# Minibinder design against a PadR family transcriptional regulator

The target is a PadR family transcriptional regulator from Candidatus Bathyarchaeota.

Target sequence: MAKVYSTVPRGFSRFYILHLLKEKPMTGKEIIDEAVKRSGGAWKPSPGLVYPLLGRLLSENLIEEVAEGKFKITSKGEETLTQYVKIQEQIDKQLEVLRKLGFNALTTGKILVEETLDKIVGLTKFFHENLKKFSLETQEKLLTKYKEFLEKELEKIKEKEKQETAKNF

Starting binder sequence: SMTLAEFLEKLREQRREKEAQIDGLRRLARENAGNPELAALARETADNIEQYLRLIQPERFARWVDSQAQ

A model of the two together, with the target as the first chain:
């Protein structure tokens, strides 16, 4: 599977370093160069970030030094990497099932609101289609109330827009 | 190129998104107690995301990096 949360850093430096060292032993410089290459330049970790992480991975026995400044993954490191990959794959599969069933963890409320708006649109059609059944005096009174309601709703939207504009300046 | 501060902010944003996903999934499970398979899937997904956050710990990494700069 080529997909590994490509947009999500994955513990990020720990997981990424273990993944690289599983492919072949590398020096800290080779790890940095590979990160630049694989990210298309979007991520350029500094030596001041990478080397302390290598030291921590050594102290945890997840990697080992095979020559001066050159490291490889241990069996414990491979087990740790496998755990990261398995749980990530399981999450992706579970979210995809939920999405196909019409659920999204962040958007479930959005779907309900959109259905409510559709009902509001339908009620406005019913209002206009049935307004003619009343006297002209009653029609004018109802239209006035409806207009006042719409003006109040529009003002709520305008106030929201002002808040977003001021926040972005 | 991305600064360290920008990278750390991306990690914090990512954590907030995962926490929101956990909350949404747990709410989905409670609202669908009458559908045991859906409720279990939602709970299990939330639990897996929570475990992912404990294993990966991007915010802990960010704090560790900050401590090395001092």
């Amino acid at each position: 599977m080529a997909k590994v949360y490509s947009t999500v850093p994955r513990g990020f430096s720990r997981f990424y370093i273990l993944h690289l060292l599983k492919e072949k032993p590398m020096t800290g410089k080779e790890i940095i160069d590979e990160a630049v290459k694989r990210s298309g330049g979007a991520w350029k970790p500094s030596p001041g970030l990478v080397y302390p992480l290598l030291g921590r991975l050594l102290s945890e026995n997840l990697i080992e030094e095979v020559a001066e400044g050159k490291f490889k993954i241990t069996s414990k490191g491979e087990e740790t990497l496998t755990q990261y990959v398995k749980i990530q794959e399981q999450i992706d599969k579970q979210l995809e099932v939920l999405r196909k069933l019409g659920f999204n963890a962040l958007t479930t409320g959005k779907i309900l609101v959109e259905e409510t708006l559709d009902k509001i649109v339908g009620l406005t059609k019913f209002f206009h289609e049935n307004l003619k059944k009343f006297s002209l005096e009653t029609q004018e009174k109802l239209l006035t109330k409806y207009k006042e309601f719409l003006e109040k709703e529009l003002e709520k939207i305008k106030e929201k827009e002002k808040q977003e504009t001021a926040k972005n300046f | 190129s991305m600064t360290l501060a920008e990278f750390l902010e991306k990690l914090r944003e990512q954590r907030r998104e995962k926490e929101a996903q956990i909350d949404g999934l747990r709410r989905l499970a409670r609202e669908n107690a009458g559908n045991p398979e859906l409720a279990a899937l939602a709970r299990e997904t939330a639990d897996n995301i929570e475990q992912y956050l404990r294993l990966i710990q991007p915010e802990r990494f960010a704090r560790w990096v900050d401590s090395q700069a001092q």

All structures and outcomes here are computed, not measured: each change is judged by its predicted interface.

1. L11K and L41A together rank worse than the starting design. They replace leucines in the binder's first and second helices with a charged and a small side chain. Neither design has a reliable placement on the target, so contacts cannot explain the drop.

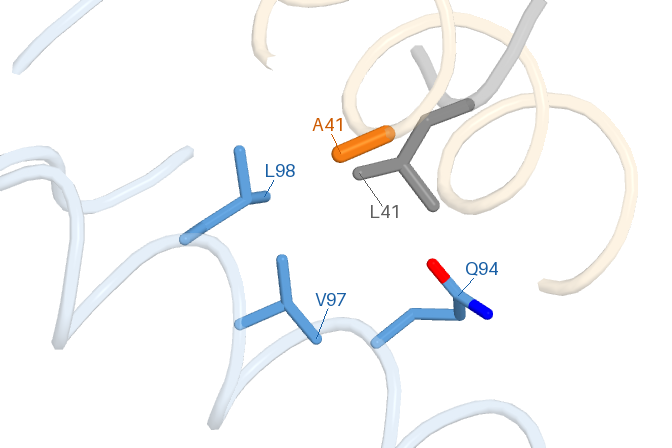
L41A near target Q94, V97 and L98, with the old side chain gray, the new one orange and target residues blue. In every panel, a dashed line is a polar contact in that particular model; some don't hold up in repeat predictions, and the text doesn't count them.

2. The variant with K18E and F61V also ranks worse than the start. It reverses a charge in the first helix and removes an aromatic ring from the third. Its position on the target remains uncertain.

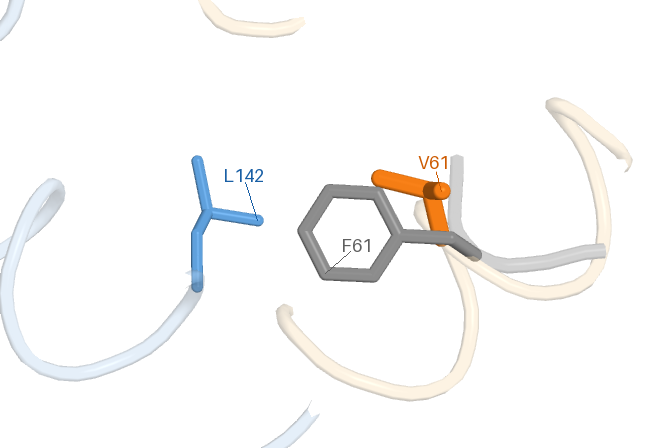
F61V near target L142, with the old binder overlaid on the new pose.

3. With K18R and L38N, the binder ranks worse than the start. Position 18 stays positive, while a second-helix leucine becomes polar. There are again no dependable contacts to compare.

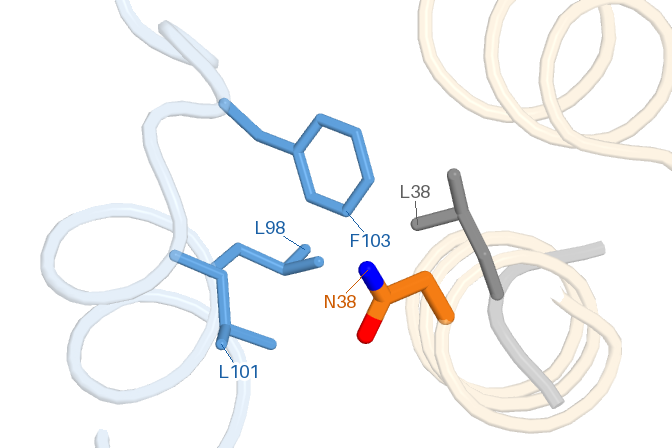
L38N beside target L98, L101 and F103.

4. F7Y with V65F ranks worse, and the start remains the best design so far. Adding a hydroxyl in the first helix and a ring in the third leaves the docking unresolved.

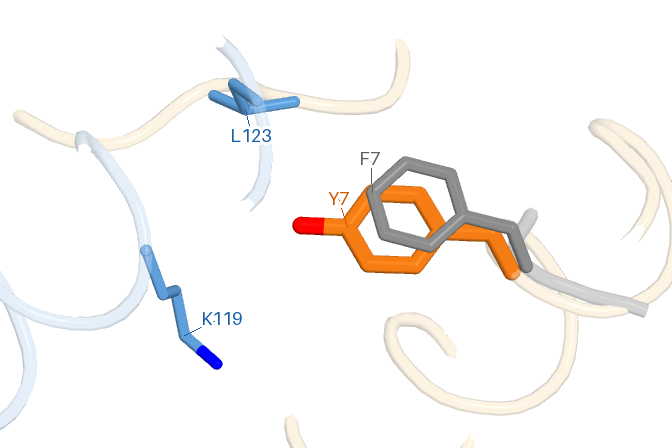
F7Y near target K119 and L123, with the old binder overlaid on the new pose.

5. Q14M and R60E rank far better, and this variant becomes the best design so far. The binder now has a credible pose, although its M14, in the first helix, makes no consistent target contact and its E60, in the third, only grazes target R56. Swapping arginine for glutamate may relieve repulsion from that positive residue, and methionine may stabilize the helix. The two effects cannot be separated.

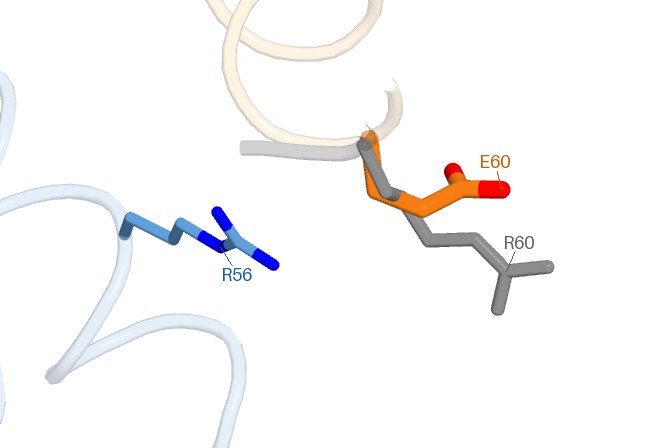
R60E beside target R56, with the old binder overlaid on the new pose.

6. Adding A20F and T45L makes the design rank far worse, and both are dropped. Binder A20 had lain at the edge of target L106, and T45 had packed against target Q94 and L95. With the larger side chains there is no reliable pose. Crowding is a plausible cause, at either position.

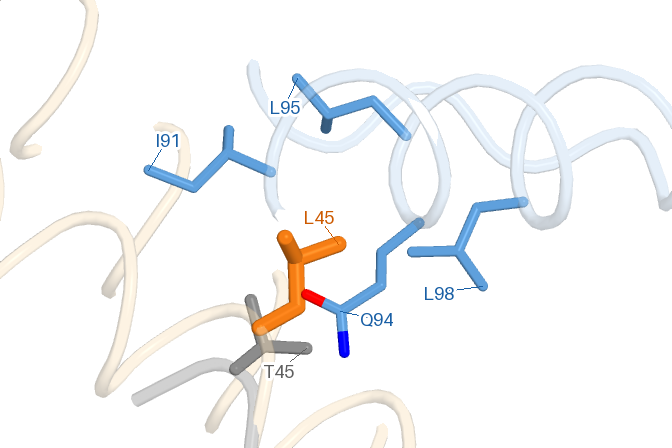
T45L among target I91, Q94, L95 and L98.

7. L41M with Q57N ranks about level with the best design so far and is not kept. Methionine holds the leucine's contacts with target V97 and L98 but loses Q94, so a flexible hydrophobic chain seems adequate here. In the binder's loop, the shorter N57 gives up a hydrogen bond to target R56, suggesting that this bond is dispensable.

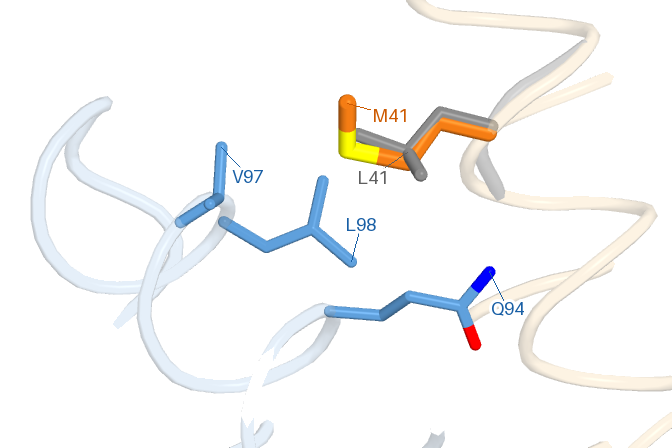
L41M against target Q94, V97 and L98, with the old binder overlaid on the new pose.

8. F7H and L55A leave the ranking essentially unchanged and are not adopted. Binder F7 had packed on target F12, S13, L49 and L53. Histidine keeps L49, adds P45 and hydrogen-bonds to the S46 backbone. Binder A55 trades target Q83 and Y84 for F15, retaining its backbone hydrogen bond to target R14. Binder M2 loses contacts while L4, L11 and T45 gain some, so gains may offset losses.

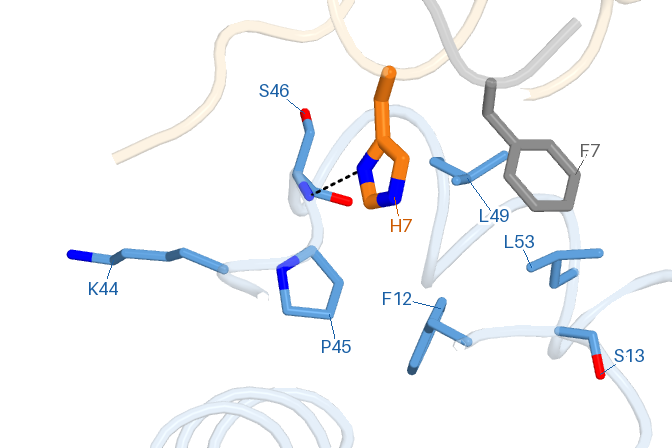
F7H among target F12, S13, P45, S46, L49 and L53.

9. The pair L4I and L41I ranks about the same, so the best design so far stands. Binder I4 adds target P52 to the existing L49 contact, whereas I41 keeps only L98 of the leucine's three target partners. Both sites stay hydrophobic, which may matter more than exact shape.

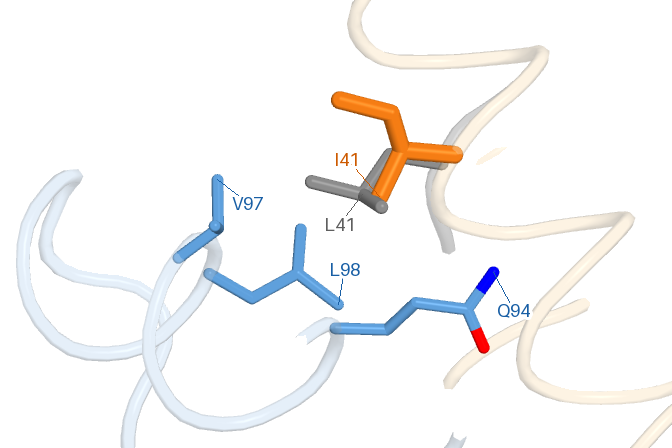
L41I beside target Q94, V97 and L98.

10. E17W and Q21F rank far worse and are discarded. In the binder's first helix, W17 finds no lasting target contact, and F21 rests on target A105 as the glutamine did. The pose shifts: binder R27 gains a salt bridge to target E115 and W64 moves onto target I91 and L95, while M2 leaves target F12, W43 and K44. The rings may favor a poorer arrangement.

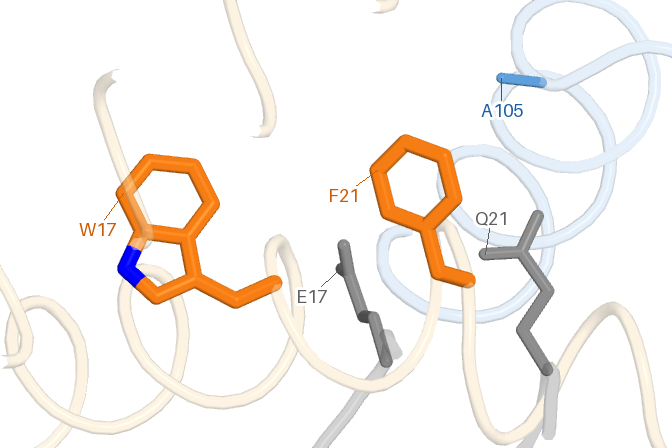
Q21F and E17W with target A105, the old binder overlaid on the new pose.

11. With Q57Y and W64F, the variant ranks far worse and is set aside. Binder W64, in the third helix, had covered target P52, G55 and R56, but phenylalanine holds no steady contact. Binder Y57 exchanges the hydrogen bond to target R56 for packing on P9, and the pose moves. Since variant 7 tolerates losing that bond, the smaller ring at 64 or the bulk at 57 is a likelier cause.

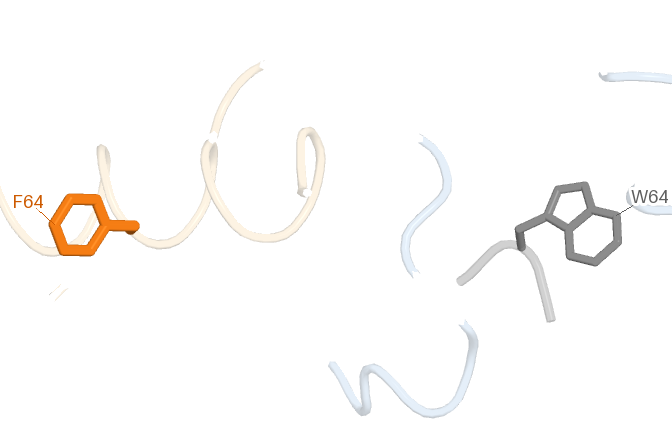
W64F, with the old binder overlaid on the new pose and no target residue close enough to draw.

12. N48K plus I56T ranks worse and is not carried forward. Binder N48 had packed on target I87 and I91 and hydrogen-bonded to Q94. The longer lysine bonds to target Q90 instead and loses I87. Binder T56 keeps the isoleucine's partners, target R14, F15 and Y84, though with less hydrophobic surface. Binder Y52 and F61 also lose contacts, suggesting a looser fit beyond the changed sites.

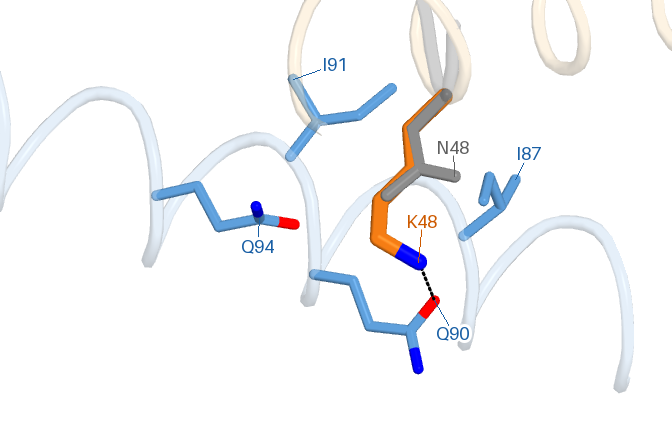
N48K among target I87, Q90, I91 and Q94, with the old binder overlaid on the new pose.

13. A20Q and Y52F rank no better or worse to speak of, and neither is kept. Binder Q20 merely brushes target I111 and E114. In the second helix, F52 loses the tyrosine's hydrogen bond to target Y84 but still packs on Y84, I87 and I91, and adds Q88. This site appears to need hydrophobic packing more than a hydroxyl.

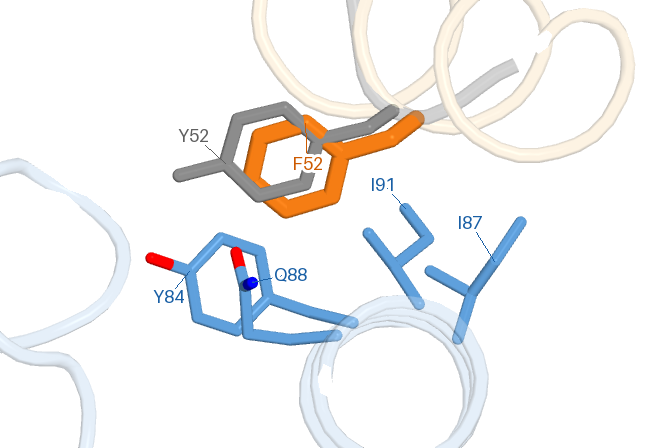
Y52F against target Y84, I87, Q88 and I91.

14. The variant carrying I49R and F61S ranks far worse and is dropped. Binder R49 still touches target I91, but brings a charge to a hydrophobic contact. Binder F61 had packed on target P52, L53 and R56, whereas serine scarcely reaches R56. Binder M2, Q57 and W64 each lose a contact too. Either the new charge or the missing ring could account for the fall.

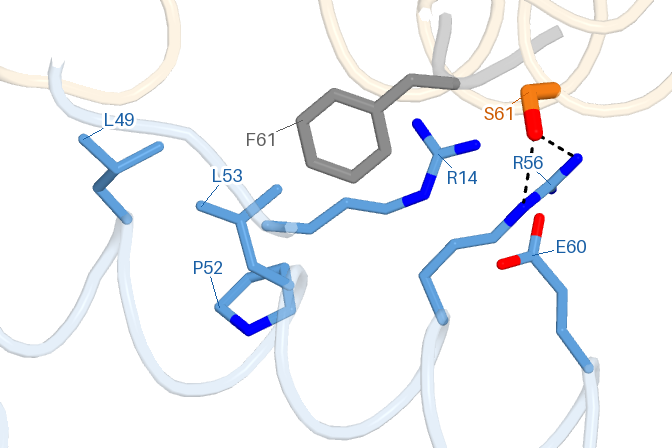
F61S near target R14, L49, P52, L53, R56 and E60.

15. L25P with L28M ranks far worse, leaving variant 5 the best design so far. The binder's leucines had rested on target A105 and F103, respectively. In a shifted pose, both replacements meet target L98, P25 also meets L95, and binder M2 loses its hold on target F12, W43 and K44. Proline cannot donate a backbone hydrogen bond and may distort the first helix, though its effect is not isolated.

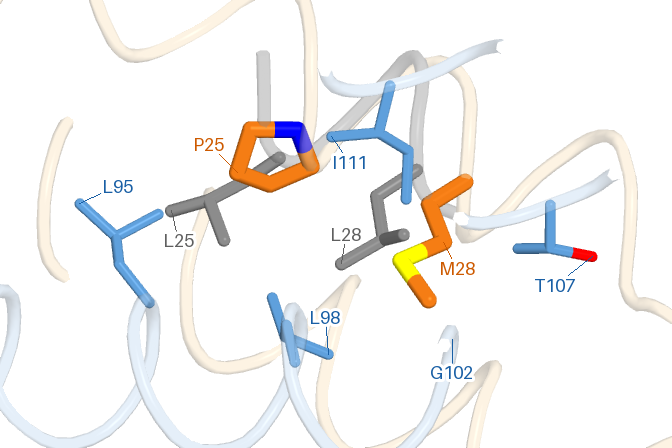
L28M and L25P near target L95, L98, G102, T107 and I111, with the old binder overlaid on the new pose.

16. M2L and Q57N make little difference to the ranking and are not retained. Near the binder's N-terminus, leucine loses target F12 and W43 but keeps L49 and the backbone hydrogen bonds to K44 and S46. Those bonds may matter more than the methionine's reach. Binder N57 again lacks the hydrogen bond to target R56.

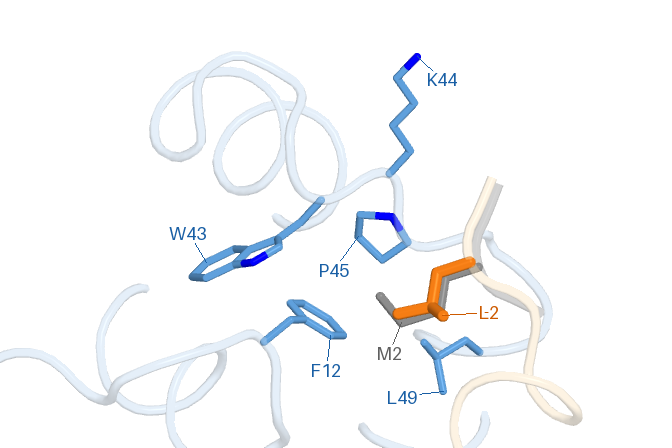
M2L among target F12, W43, K44, P45 and L49.

17. With L41F and E44F, the design ranks far worse, and both changes are discarded. Binder L41 had fitted against target Q94, V97 and L98, with E44 just reaching Q94. The variant has no trustworthy pose. Methionine and isoleucine are tolerated at 41, so two rigid rings a helical turn apart may be too bulky here.

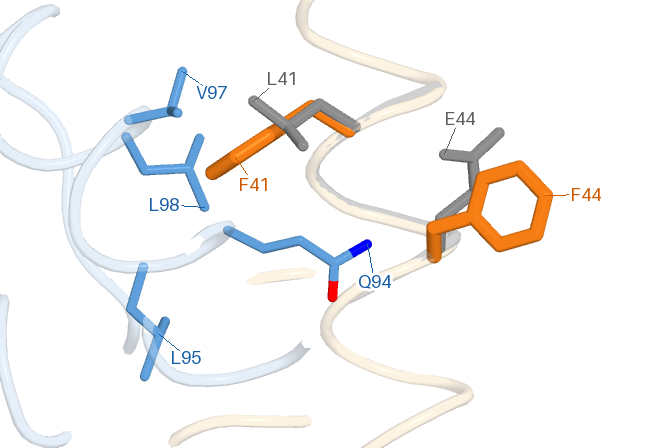
L41F and E44F near target Q94, L95, V97 and L98, with the variant overlaid on the earlier pose.

18. Y52I and Q57M rank better, giving a new best design so far. Binder I52 packs on target Y84, I87, Q88 and I91 without the hydrogen bond to Y84. Binder M57 gives up its bond to target R56 and lightly touches R14. Binder Q21, L25 and L28 gain contacts with target L106, while F61 loses target P52 and W64 loses G55. Since F52 reaches the same residues without improvement, isoleucine's compact shape may help the binder settle, but the methionine could also contribute.

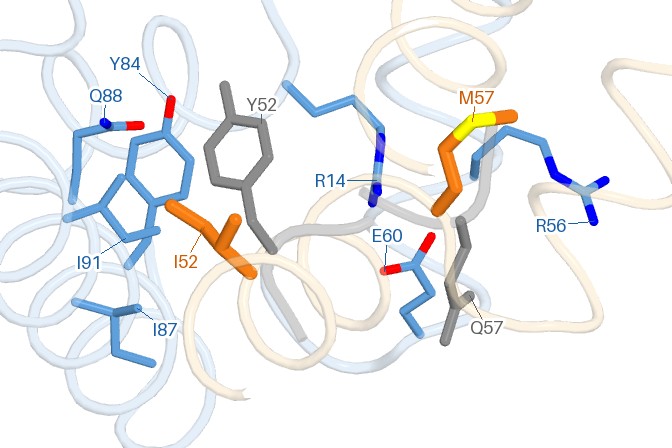
Y52I and Q57M with target R14, R56, E60, Y84, I87, Q88 and I91.

Variant 18 is the best design overall. It carries Q14M, Y52I, Q57M and R60E, ranks far better than the start and has a confidently predicted interface.

Final binder sequence: SMTLAEFLEKLREMRREKEAQIDGLRRLARENAGNPELAALARETADNIEQILRLIMPEEFARWVDSQAQ

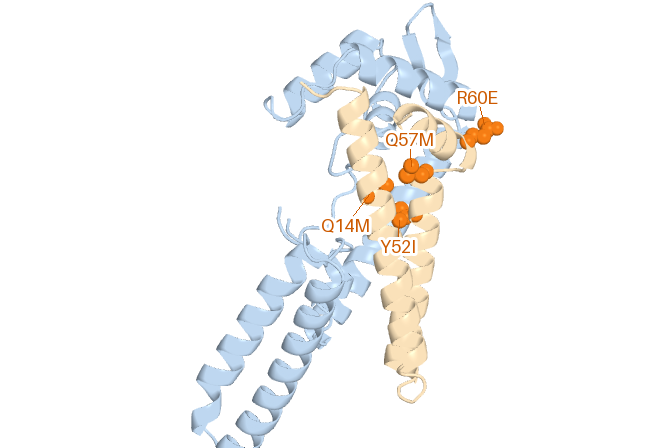
The final complex, with the target pale blue, the binder pale orange and side chains that differ from the start as orange spheres.

The predictions favor a largely hydrophobic second helix lying along target Y84, I87, I91, L95 and L98. That means aliphatic side chains at binder 41, 49, 52 and 56, threonine at 45, and asparagine at 48 to hydrogen-bond with target Q94. Binder leucines 25, 28 and 38 cover the target's F103 and L106 patch. Aromatic F61 and W64 cover target P52, L53 and R56, with glutamate at binder 60 in the better-ranked designs. Binder M2, L4 and F7 gather around target L49 and tolerate some substitution, while the backbone at position 2 pairs with target K44 and S46.

The side-chain hydrogen bonds from binder 52 and 57 appear expendable. The predictions argue against new aromatic bulk at 17, 20, 21, 41, 44 or 57, leucine at 45, positive charge at 48 or 49, proline in the first helix, and smaller side chains at 61 or 64. Each of these warnings comes from a paired change, so none is established for one position alone.